# Tuning an antibody Fv against 5-formyltetrahydrofolate cyclo-ligase

The target is 5-formyltetrahydrofolate cyclo-ligase from Hoylesella shahii, or possibly one domain of it: MKQENKETTAVDVQPYIDALMHTFSPAATPEETTHFFTTAEVMAGMQQINPSLAVSAEQVAHALARAGFRLCNRPGSQGISFRWMFREKAPRGQDVRTK

The binder is an antibody Fv with this starting sequence: VH: EVQLVESGGGLVQPGGSLRLSCAASGYTTSVYYFHWVRQAPGKGLEWVGMIHTKTGYTRFNPNFKDRFTISADTSKNTAYLQMNSLRAEDTAVYYCATSGYNGFYLDYWGQGTLVTVSS VL: DIQMTQSPSSLSASVGDRVTITCKSSQSAFNEDVFYNLLAWYQQKPGKAPKLLIYWAFNLESGVPSRFSGSGSGTDFTLTISSLQPEDFATYYCQQTYDGITTFGQGTKVEIK

Backbone model:
């Protein structure tokens, strides 16, 4: 068995969370939420940035929770389904141009 | 912080009906679900059901055979448990509890109200 | 119907002991939407309402001492008290939510030896 020198094979997801948070902040309530995302949708967004990203959905979910994102339990056709609550930040200096 | 106070417990005869109330106070904007949980003397916890305060969506423990209904009055931050066709085995302390918007874990609890069903 | 079984049903222990309580469910508590287990632990003292200790299987509720910890996944979960204190003598319950239905285990009573 070879001794590892502290390197890990797990990808650090924090840079992708940071990128996400340039556009979104954690929503505090369902009422202020602009986007309801599943963990899979968030992971797919990260993979659009880096198609080679080797991250598990579990890593993404736990990173979202650590960053302050919260889950909403939304009733579905077959039961309760969870979504992450995202609030889109105002565009920088451009909101008055769009109607 | 959320405080919960149950009321409406008491002695009732078999076949009777009783309505319990649970009044929430404090930081009530964080209350998204009310839950009812009962505990027969010397026994464990039994979940009765829940209601979403805004939509009225409910879920029930299937063992209750539709004898109980749950309602809420959001303007009063109050939930109700209507119990019909009461039986001796319904004798228990009835707790009100709350959860946030995930509906999963019960972070605030009242002190309970005793319902005794006997002749 | 979901069956949740705690082991042991009761135990006696001394202050300072390491205590473990297990919870086994007939239904996996793992939720694919969030990749967390919908499993919580509660403490109840006689004549009092239950108190939330742990949620999402391993997260400590605010104000809960660090001697409490949770572990497990799927159908098998464990609550551990690393060094039992006099205030820890109580009954402990696990709880699962599946498809909007909440189920409690039958409870484990922890008594002073």
């Amino acid at each position: 068995m070879k001794q590892e020198n502290k390197e890990t094979t797990a990808v650090d997801v924090q840079p992708y969370i940071d990128a996400l948070m340039h556009t979104f902040s954690p929503a505090a309530t369902p009422e202020e939420t602009t986007h309801f995302f599943t963990t899979a949708e968030v992971m797919a967004g990260m993979q659009q940035i880096n198609p080679s990203l080797a991250v598990s959905a579990e890593q993404v979910a736990h990173a979202l929770a650590r960053a302050g994102f919260r889950l909403c339990n939304r009733p579905g056709s077959q039961g309760i389904s969870f979504r992450w609550m995202f609030r889109e930040k105002a565009p920088r200096g451009q909101d008055v141009r769009t109607k | 912080e959320v405080q919960l106070v149950e009321s409406g417990g008491g002695l009732v005869q078999p076949g009777g009906s009783l309505r319990l109330s649970c009044a929430a106070s404090g930081y009530t904007t964080s209350v998204y679900y009310f839950h009812w949980v009962r505990q027969a003397p010397g026994k464990g916890l039994e979940w009765v059901g829940m209601i979403h305060t805004k939509t009225g969506y409910t879920r029930f423990n299937p063992n209750f055979k539709d004898r109980f209904t749950i309602s809420a009055d959001t303007s009063k931050n109050t939930a109700y448990l209507q119990m019909n066709s009461l039986r001796a085995e319904d004798t228990a302390v009835y707790y009100c509890a709350t959860s946030g918007y995930n509906g999963f874990y019960l972070d605030y609890w009242g002190q309970g109200t005793l319902v005794t069903v006997s002749s | 119907d979901i069956q949740m079984t705690q082991s042991p049903s009761s135990l006696s222990a001394s202050v300072g002991d390491r205590v473990t309580i297990t919870c086994k469910s007939s239904q996996s508590a793992f939720n694919e939407d969030v990749f967390y287990n919908l499993l919580a632990w509660y403490q109840q003292k006689p004549g009092k309402a239950p108190k939330l200790l742990i949620y999402w299987a391993f997260n400590l509720e605010s104000g809960v001492p660090s001697r409490f910890s949770g572990s497990g996944s799927g159908t098998d979960f464990t609550l551990t008290i690393s060094s039992l204190q006099p205030e820890d003598f109580a009954t402990y319950y696990c709880q699962q939510t599946y498809d909007g239905i909440t189920t409690f285990g039958q409870g484990t009573k922890v008594e002073i030896k």

The site spans target strand residues, including Leu71 to Pro75 and Ile80 to Phe82, and helical positions such as Pro30, Glu31, Thr39 and Ala57 to Ala65. Residues are numbered sequentially along each chain, without an antibody numbering scheme.

Every structure and binding effect here is a computational prediction, not a measurement. Each variant is compared with the working design, the best sequence up to that point.

## The heavy-chain edge near target Pro30

The first variant carries heavy-chain p.Tyr32Phe, in CDR-H1, where tyrosine rests against target Pro30 and hydrogen-bonds to Glu31. Predicted binding is essentially unchanged, so the working design keeps tyrosine. Phenylalanine lacks the hydroxyl and makes no persistent contact, while heavy-chain Tyr33 picks up target Asn73 and heavy-chain Tyr101 loses some packing. The bond to Glu31 seems to contribute little.

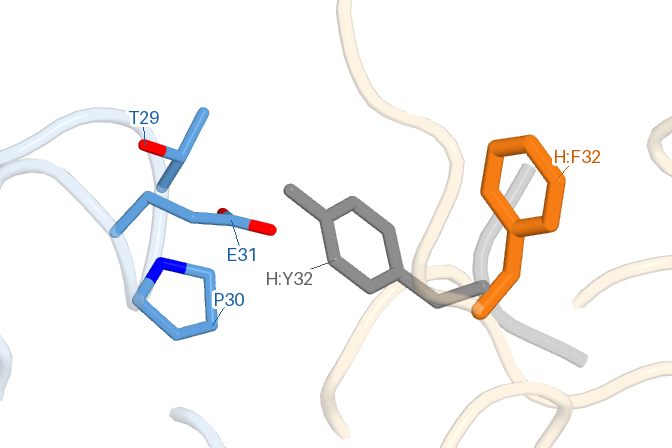
Heavy-chain p.Tyr32Phe beside target Thr29, Pro30 and Glu31, with the old side chain gray, the new one orange and target residues blue. Throughout, dashed lines are the polar contacts of just the one model drawn; only those that persist from model to model count as bonds in the text.

## The loops around target Leu71 and Phe82

Light-chain p.Val34Pro alters a CDR-L1 residue that sits against target Leu71 and Phe82. The mutation is predicted to weaken binding and is dropped. The model cannot place the variant reliably, so its contacts are unknown. Proline is also nonpolar, but it restricts the backbone and removes an amide hydrogen, which may distort the loop.

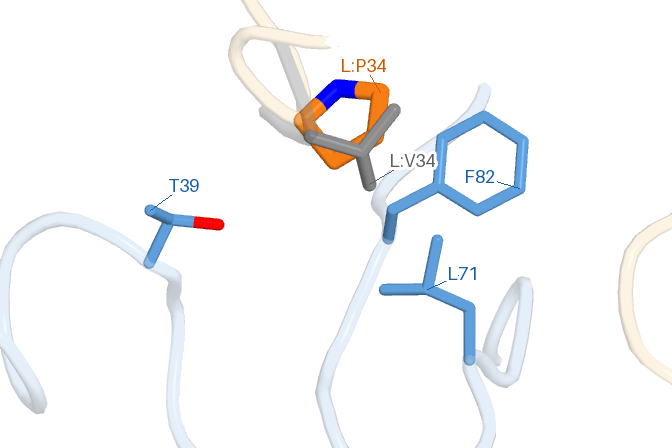
Light-chain p.Val34Pro with target Thr39, Leu71 and Phe82.

Heavy-chain p.Gly103Arg adds a long, positive side chain at a CDR-H3 position with no lasting target contact. Predicted binding is reduced, and glycine stays. No dependable complex emerges. The loop may need glycine's flexibility or small size, so a position without contacts is not necessarily free to change.

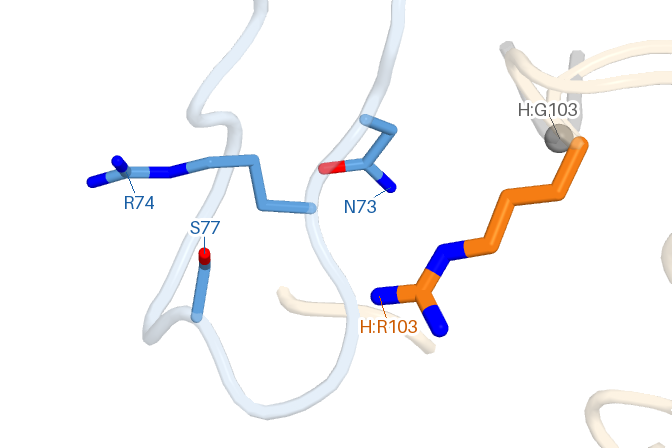
Heavy-chain p.Gly103Arg near target Asn73, Arg74 and Ser77.

In CDR-L1, light-chain p.Asp33Arg reverses the charge of a residue that grazes target Thr39 and Ile80 to Arg83. This is predicted to diminish binding and is not kept. The binding geometry becomes uncertain, though a positive charge near target Arg83 is a plausible liability.

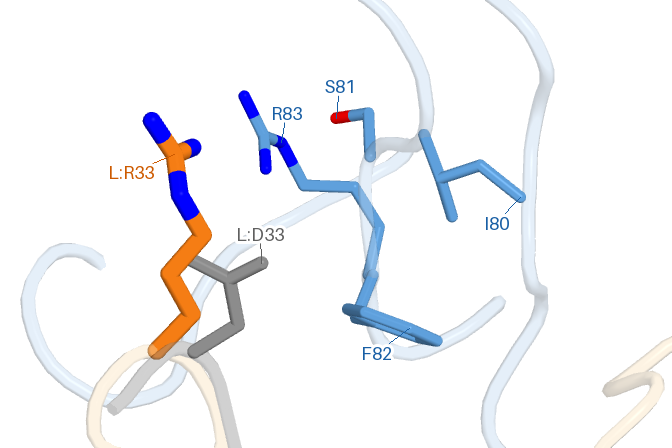
Light-chain p.Asp33Arg alongside target Ile80, Ser81, Phe82 and Arg83.

Light-chain p.Trp56Ser replaces the CDR-L2 indole that lies on target Leu71 and Phe82. The variant is predicted to weaken binding and is set aside. It has no well-defined placement, but a small, polar serine would presumably leave this hydrophobic patch poorly covered.

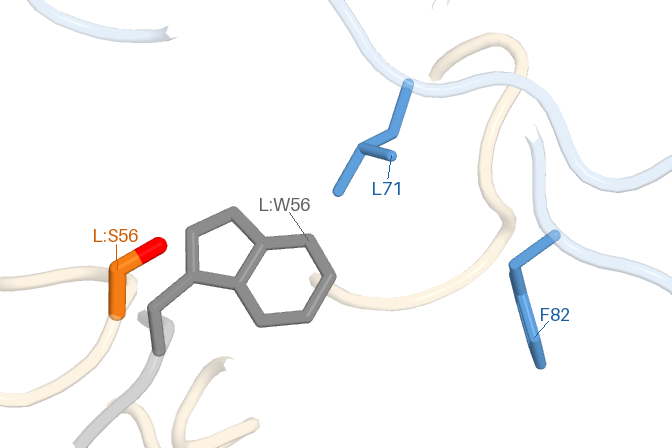
Light-chain p.Trp56Ser facing target Leu71 and Phe82.

The next variant pairs heavy-chain p.Gly103Val with light-chain p.Tyr36Phe. The glycine has no regular partner, whereas the CDR-L1 tyrosine contacts target His62 and Trp84. Predicted binding is reduced, and neither mutation is retained. The modelled complex is too uncertain to interpret. Losing glycine again could suffice, so the value of the tyrosine hydroxyl remains open.

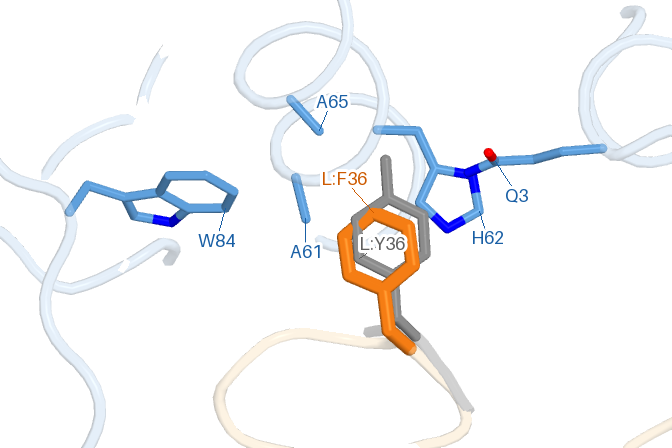
Light-chain p.Tyr36Phe near target Ala61, His62, Ala65 and Trp84.

Light-chain p.Trp56Val returns to the tryptophan on target Leu71 and Phe82, this time with a nonpolar replacement. It is predicted to diminish binding, so tryptophan stays. Again the model finds no convincing arrangement. Taken with the serine result, this suggests that the position needs a broad surface as well as hydrophobicity.

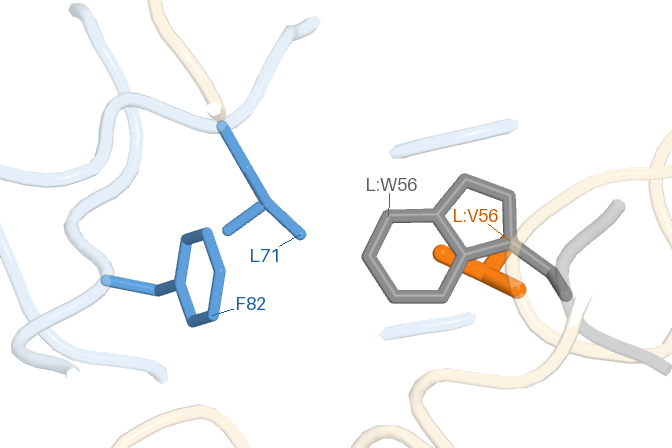
Light-chain p.Trp56Val opposite target Leu71 and Phe82.

Heavy-chain p.Asn102Leu comes with light-chain p.Asp33Tyr. The CDR-H3 asparagine touches target Phe82, and the aspartate skims Thr39 and Ile80 to Arg83. Together they are predicted to weaken binding and are discarded. No trustworthy contacts can be read. Both replace a compact polar group with a bulkier, more hydrophobic one, and either could be responsible.

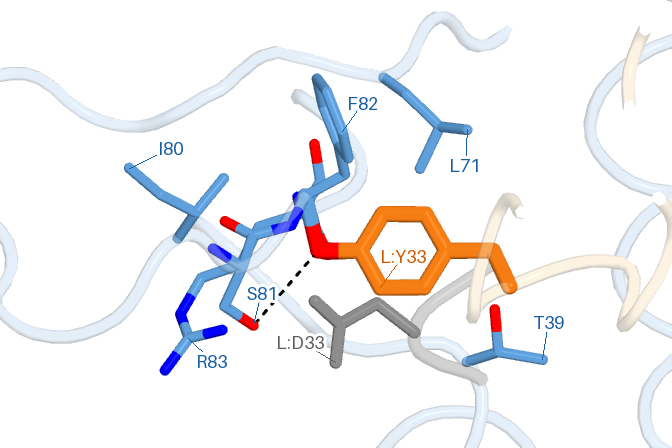
Light-chain p.Asp33Tyr among target Thr39, Leu71 and Ile80 to Arg83.

Another variant combines heavy-chain p.Tyr32Asp and p.Asn102Asp, changing the tyrosine on target Pro30 and Glu31 and the asparagine on Phe82. Predicted binding is about the same, and the working design stands. Heavy-chain Asp32 disengages, while Asp102 contacts target Leu71 and Phe82 and bonds through its backbone to Asn73. Aspartate's resemblance to asparagine may explain the tolerance at 102, although opposing effects could be cancelling.

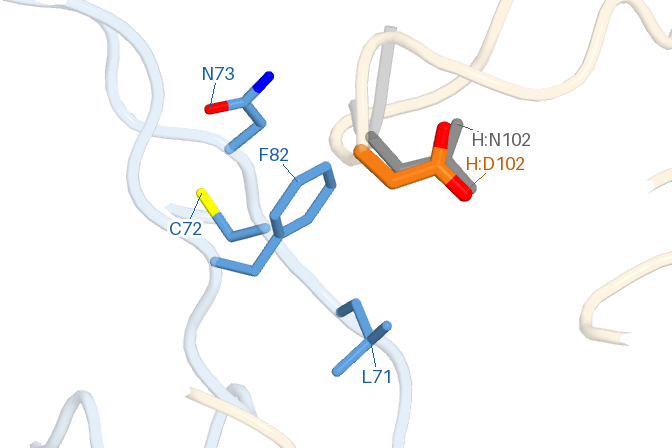
Heavy-chain p.Asn102Asp with target Leu71, Cys72, Asn73 and Phe82.

Heavy-chain p.Gly103Thr and light-chain p.Gly100Lys add side chains to both CDR3 loops. The heavy-chain glycine has no settled contact, and the light-chain one only brushes target Ile80. Predicted binding is reduced, so both glycines remain. The Fv cannot be positioned with confidence. The result fits a need for glycine at heavy-chain 103, but leaves the lysine's own effect unknown.

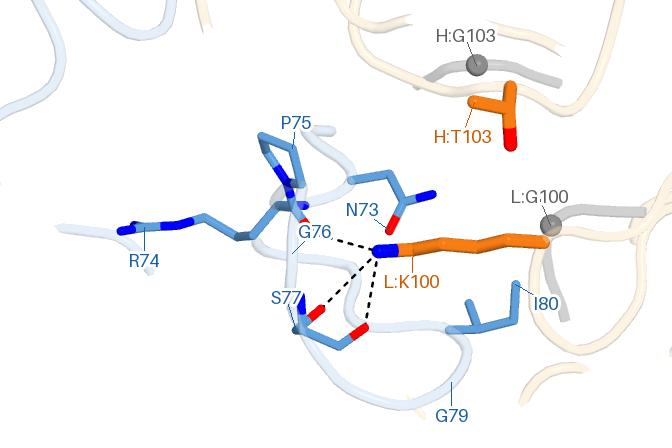
Light-chain p.Gly100Lys and heavy-chain p.Gly103Thr near target Asn73 to Ser77, Gly79 and Ile80.

## CDR-L1 and its neighbors, between helix and strand

Light-chain p.Tyr36Ala and p.Leu38Ile change the tyrosine against target His62 and Trp84 and the leucine against Phe82. The pair is predicted to diminish binding and is left behind. Without a credible model of the complex, the cause is unclear. Alanine removes a whole ring and isoleucine moves a branch toward the backbone, so either might loosen the packing.

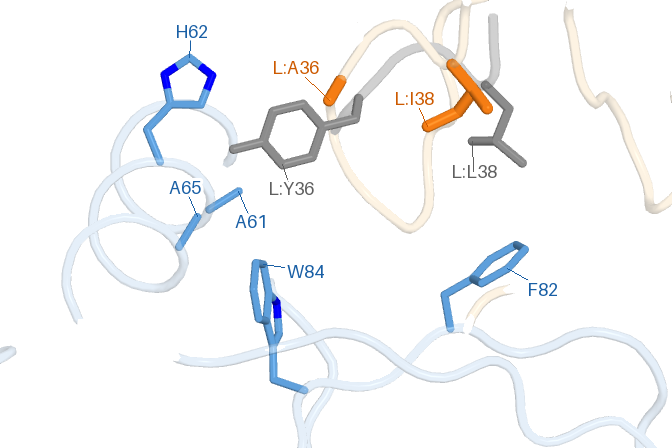
Light-chain p.Tyr36Ala and p.Leu38Ile with target Ala61, His62, Ala65, Phe82 and Trp84.

Heavy-chain p.Ser30Ile accompanies light-chain p.Asp33Glu. The CDR-H1 serine has no stable target contact, and the aspartate lightly touches target Thr39 and Ile80 to Arg83. This variant is predicted to boost binding and becomes the working design.

Heavy-chain Ile30 stays unengaged. Light-chain Glu33 packs against target Ser81, hydrogen-bonds to the backbone of Phe82 and uses its own backbone to bond to Thr39. Light-chain Phe35 gains a backbone bond to target His62 and light-chain Tyr36 reaches Ala65, while heavy-chain Tyr101 loses Arg70, Leu71 and Met85. Glutamate's extra methylene may let the same charge reach a better partner, but neither mutation is tested alone.

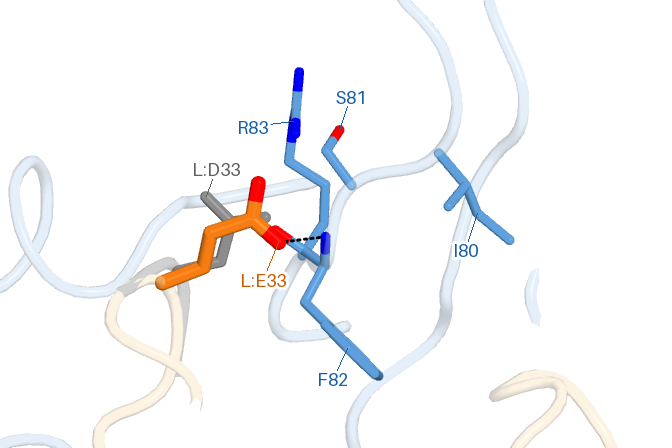
Light-chain p.Asp33Glu beside target Ile80, Ser81, Phe82 and Arg83.

Heavy-chain p.Tyr57Arg is then paired with light-chain p.Phe35Trp. The CDR-H2 tyrosine lies on target Pro75 and Ile80, while the phenylalanine contacts Thr39, Ala57 and Glu58 and bonds through its backbone to His62. Predicted binding is reduced, and both original rings stay. Heavy-chain Arg57 finds no lasting partner, light-chain Trp35 retains only target Ala57, and neighboring bonds to target Asn73 and Thr39 disappear. Lost packing on either chain could account for the decline.

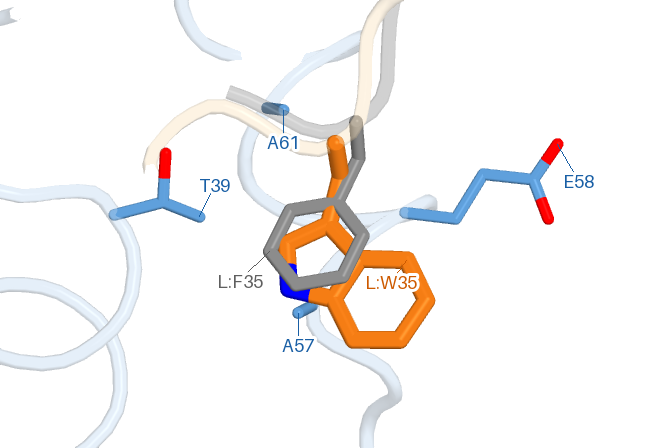
Light-chain p.Phe35Trp against target Thr39, Ala57, Glu58 and Ala61.

Light-chain p.Asn59Asp places a negative charge at a CDR-L2 position with no consistent target contact. It is predicted to strengthen binding and joins the working design. The aspartate makes no steady contact either, so the contacts do not explain the gain.

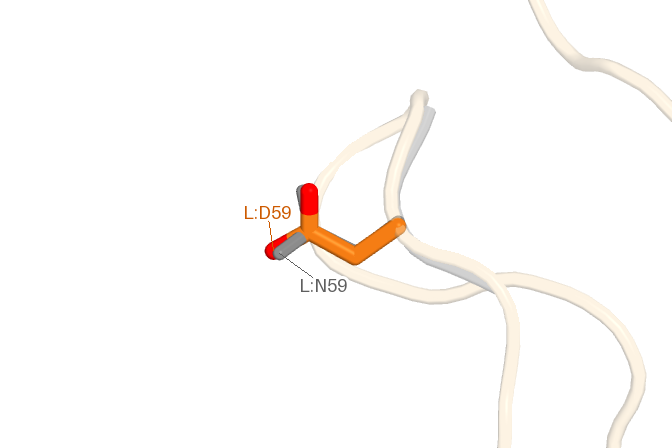
Light-chain p.Asn59Asp, with the old binder superimposed on the new pose and no target residue near enough to draw.

Light-chain p.Val34Ile lengthens the valine that meets target Leu71 and Phe82. Predicted binding is improved, and the mutation is carried forward. Isoleucine keeps the same partners. Its additional carbon probably fills the hydrophobic space more fully, while preserving valine's branching and avoiding proline's backbone constraint.

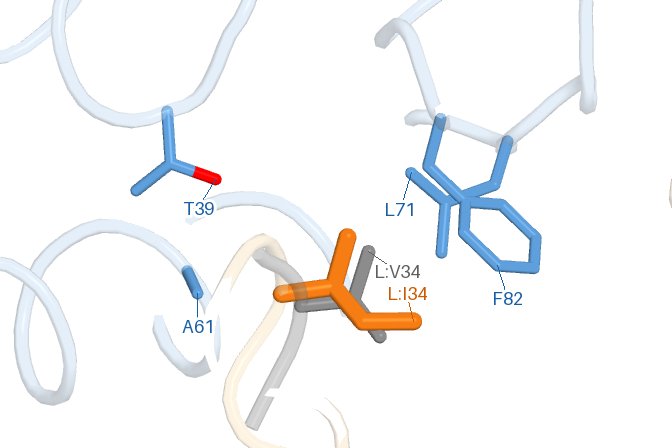
Light-chain p.Val34Ile among target Thr39, Ala61, Leu71 and Phe82.

## CDR-H3 along target Cys72 and Asn73

Heavy-chain p.Tyr101Arg comes with light-chain p.Glu33Leu. The tyrosine contacts target Thr29, Pro30 and Cys72 and pairs backbone to backbone with Asn73, while the glutamate engages Thr39, Ser81 and Phe82. The combination is predicted to weaken binding sharply and is rejected. No reliable complex is obtained. Arginine gives up an aromatic ring and leucine cannot form side-chain hydrogen bonds, but their separate costs are unknown.

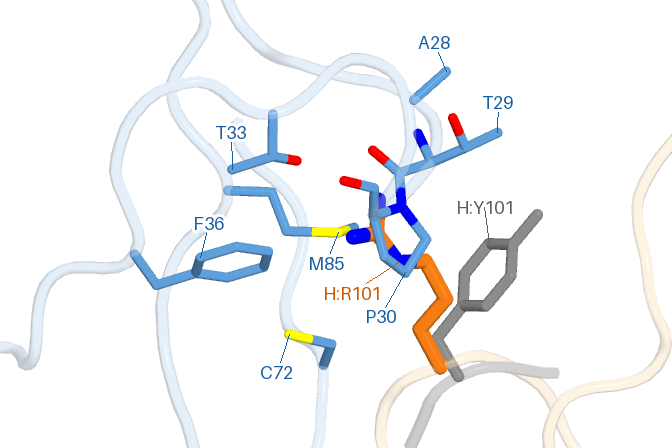
Heavy-chain p.Tyr101Arg, superimposed on the earlier design's pose, near target Ala28, Thr29, Pro30, Cys72 and Met85.

Heavy-chain p.Asn102Met changes a residue whose backbone now hydrogen-bonds to target Asn73. Predicted binding is greatly reduced, so asparagine remains. Methionine keeps that bond and packs against target Leu71, Cys72 and Phe82, yet light-chain Trp56 loses Phe82 and light-chain Glu33 loses Ser81. A larger, nonpolar side chain may compete with the light chain for this surface, which would also fit the leucine and aspartate variants. New contacts at the mutated residue do not guarantee a better interface.

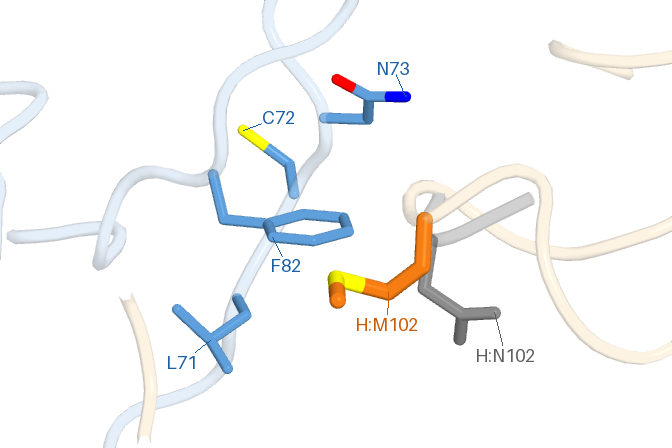
Heavy-chain p.Asn102Met with target Leu71, Cys72, Asn73 and Phe82.

## The helix at target His62

Light-chain p.Tyr36Leu replaces the ring that now lies against target His62 and Ala65. It is predicted to diminish binding and is not adopted. Leucine contacts target Ala61, His62 and Trp84 instead. Heavy-chain Lys54 gains a salt bridge to target Glu31, but heavy-chain Tyr33 loses Asn73 and Ile80. Tyrosine may help seat the whole Fv, a reading compatible with the paired phenylalanine and alanine variants.

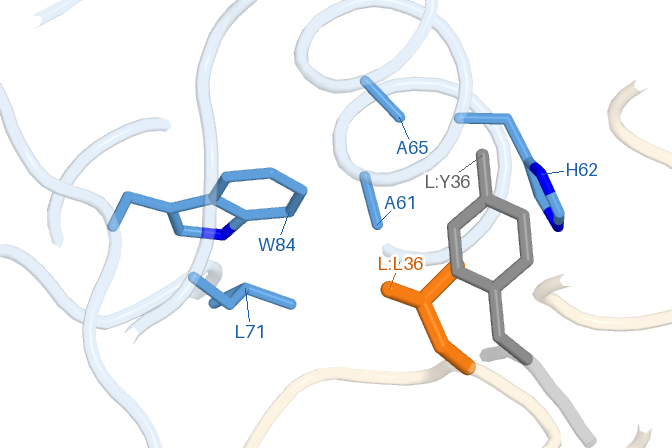
Light-chain p.Tyr36Leu near target Ala61, His62, Ala65, Leu71 and Trp84.

## The resulting interface

The best design carries heavy-chain p.Ser30Ile and light-chain p.Asp33Glu, p.Val34Ile and p.Asn59Asp. Its predicted binding is much improved over the start, with moderate confidence in the modelled interface.

Its sequence is: VH: EVQLVESGGGLVQPGGSLRLSCAASGYTTIVYYFHWVRQAPGKGLEWVGMIHTKTGYTRFNPNFKDRFTISADTSKNTAYLQMNSLRAEDTAVYYCATSGYNGFYLDYWGQGTLVTVSS VL: DIQMTQSPSSLSASVGDRVTITCKSSQSAFNEEIFYNLLAWYQQKPGKAPKLLIYWAFDLESGVPSRFSGSGSGTDFTLTISSLQPEDFATYYCQQTYDGITTFGQGTKVEIK

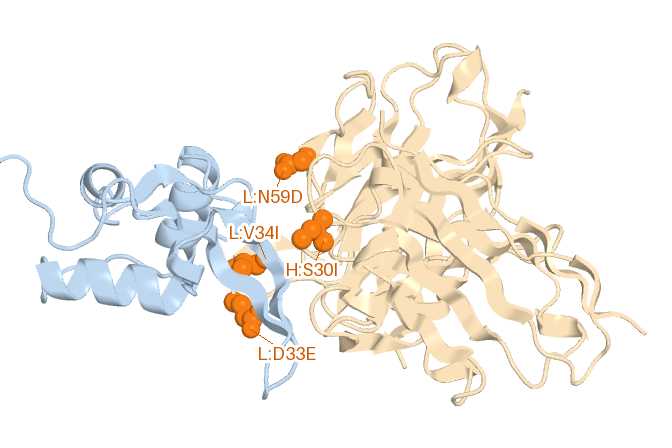
The whole final complex, with the target pale blue, the binder pale orange and side chains that differ from the start as orange spheres.

The predictions favor hydrophobic coverage of target Leu71 and Phe82, using a large aromatic at light-chain 56 and isoleucine at light-chain 34, with light-chain Leu38 alongside. They favor glutamate at light-chain 33, reaching the backbone of target Phe82, although that gain comes together with heavy-chain Ile30. Light-chain Asp59 is also preferred, for no evident structural reason.

Around this center, the favored design keeps light-chain Phe35 and Tyr36 against the Ala57 to Ala65 helical surface, heavy-chain Tyr57 on target Pro75 and Ile80, and heavy-chain Tyr101 on target Pro30 and Cys72. Of these, only Tyr36 is tested alone. CDR-H3 bonds through its backbone to target Asn73, and appears to need a compact polar residue at 102 and glycine at 103. Heavy-chain 32 is more forgiving.

The predictions argue against shrinking light-chain Trp56 or Tyr36, placing proline at light-chain 34 or arginine at light-chain 33, and adding bulk at heavy-chain 102 or 103.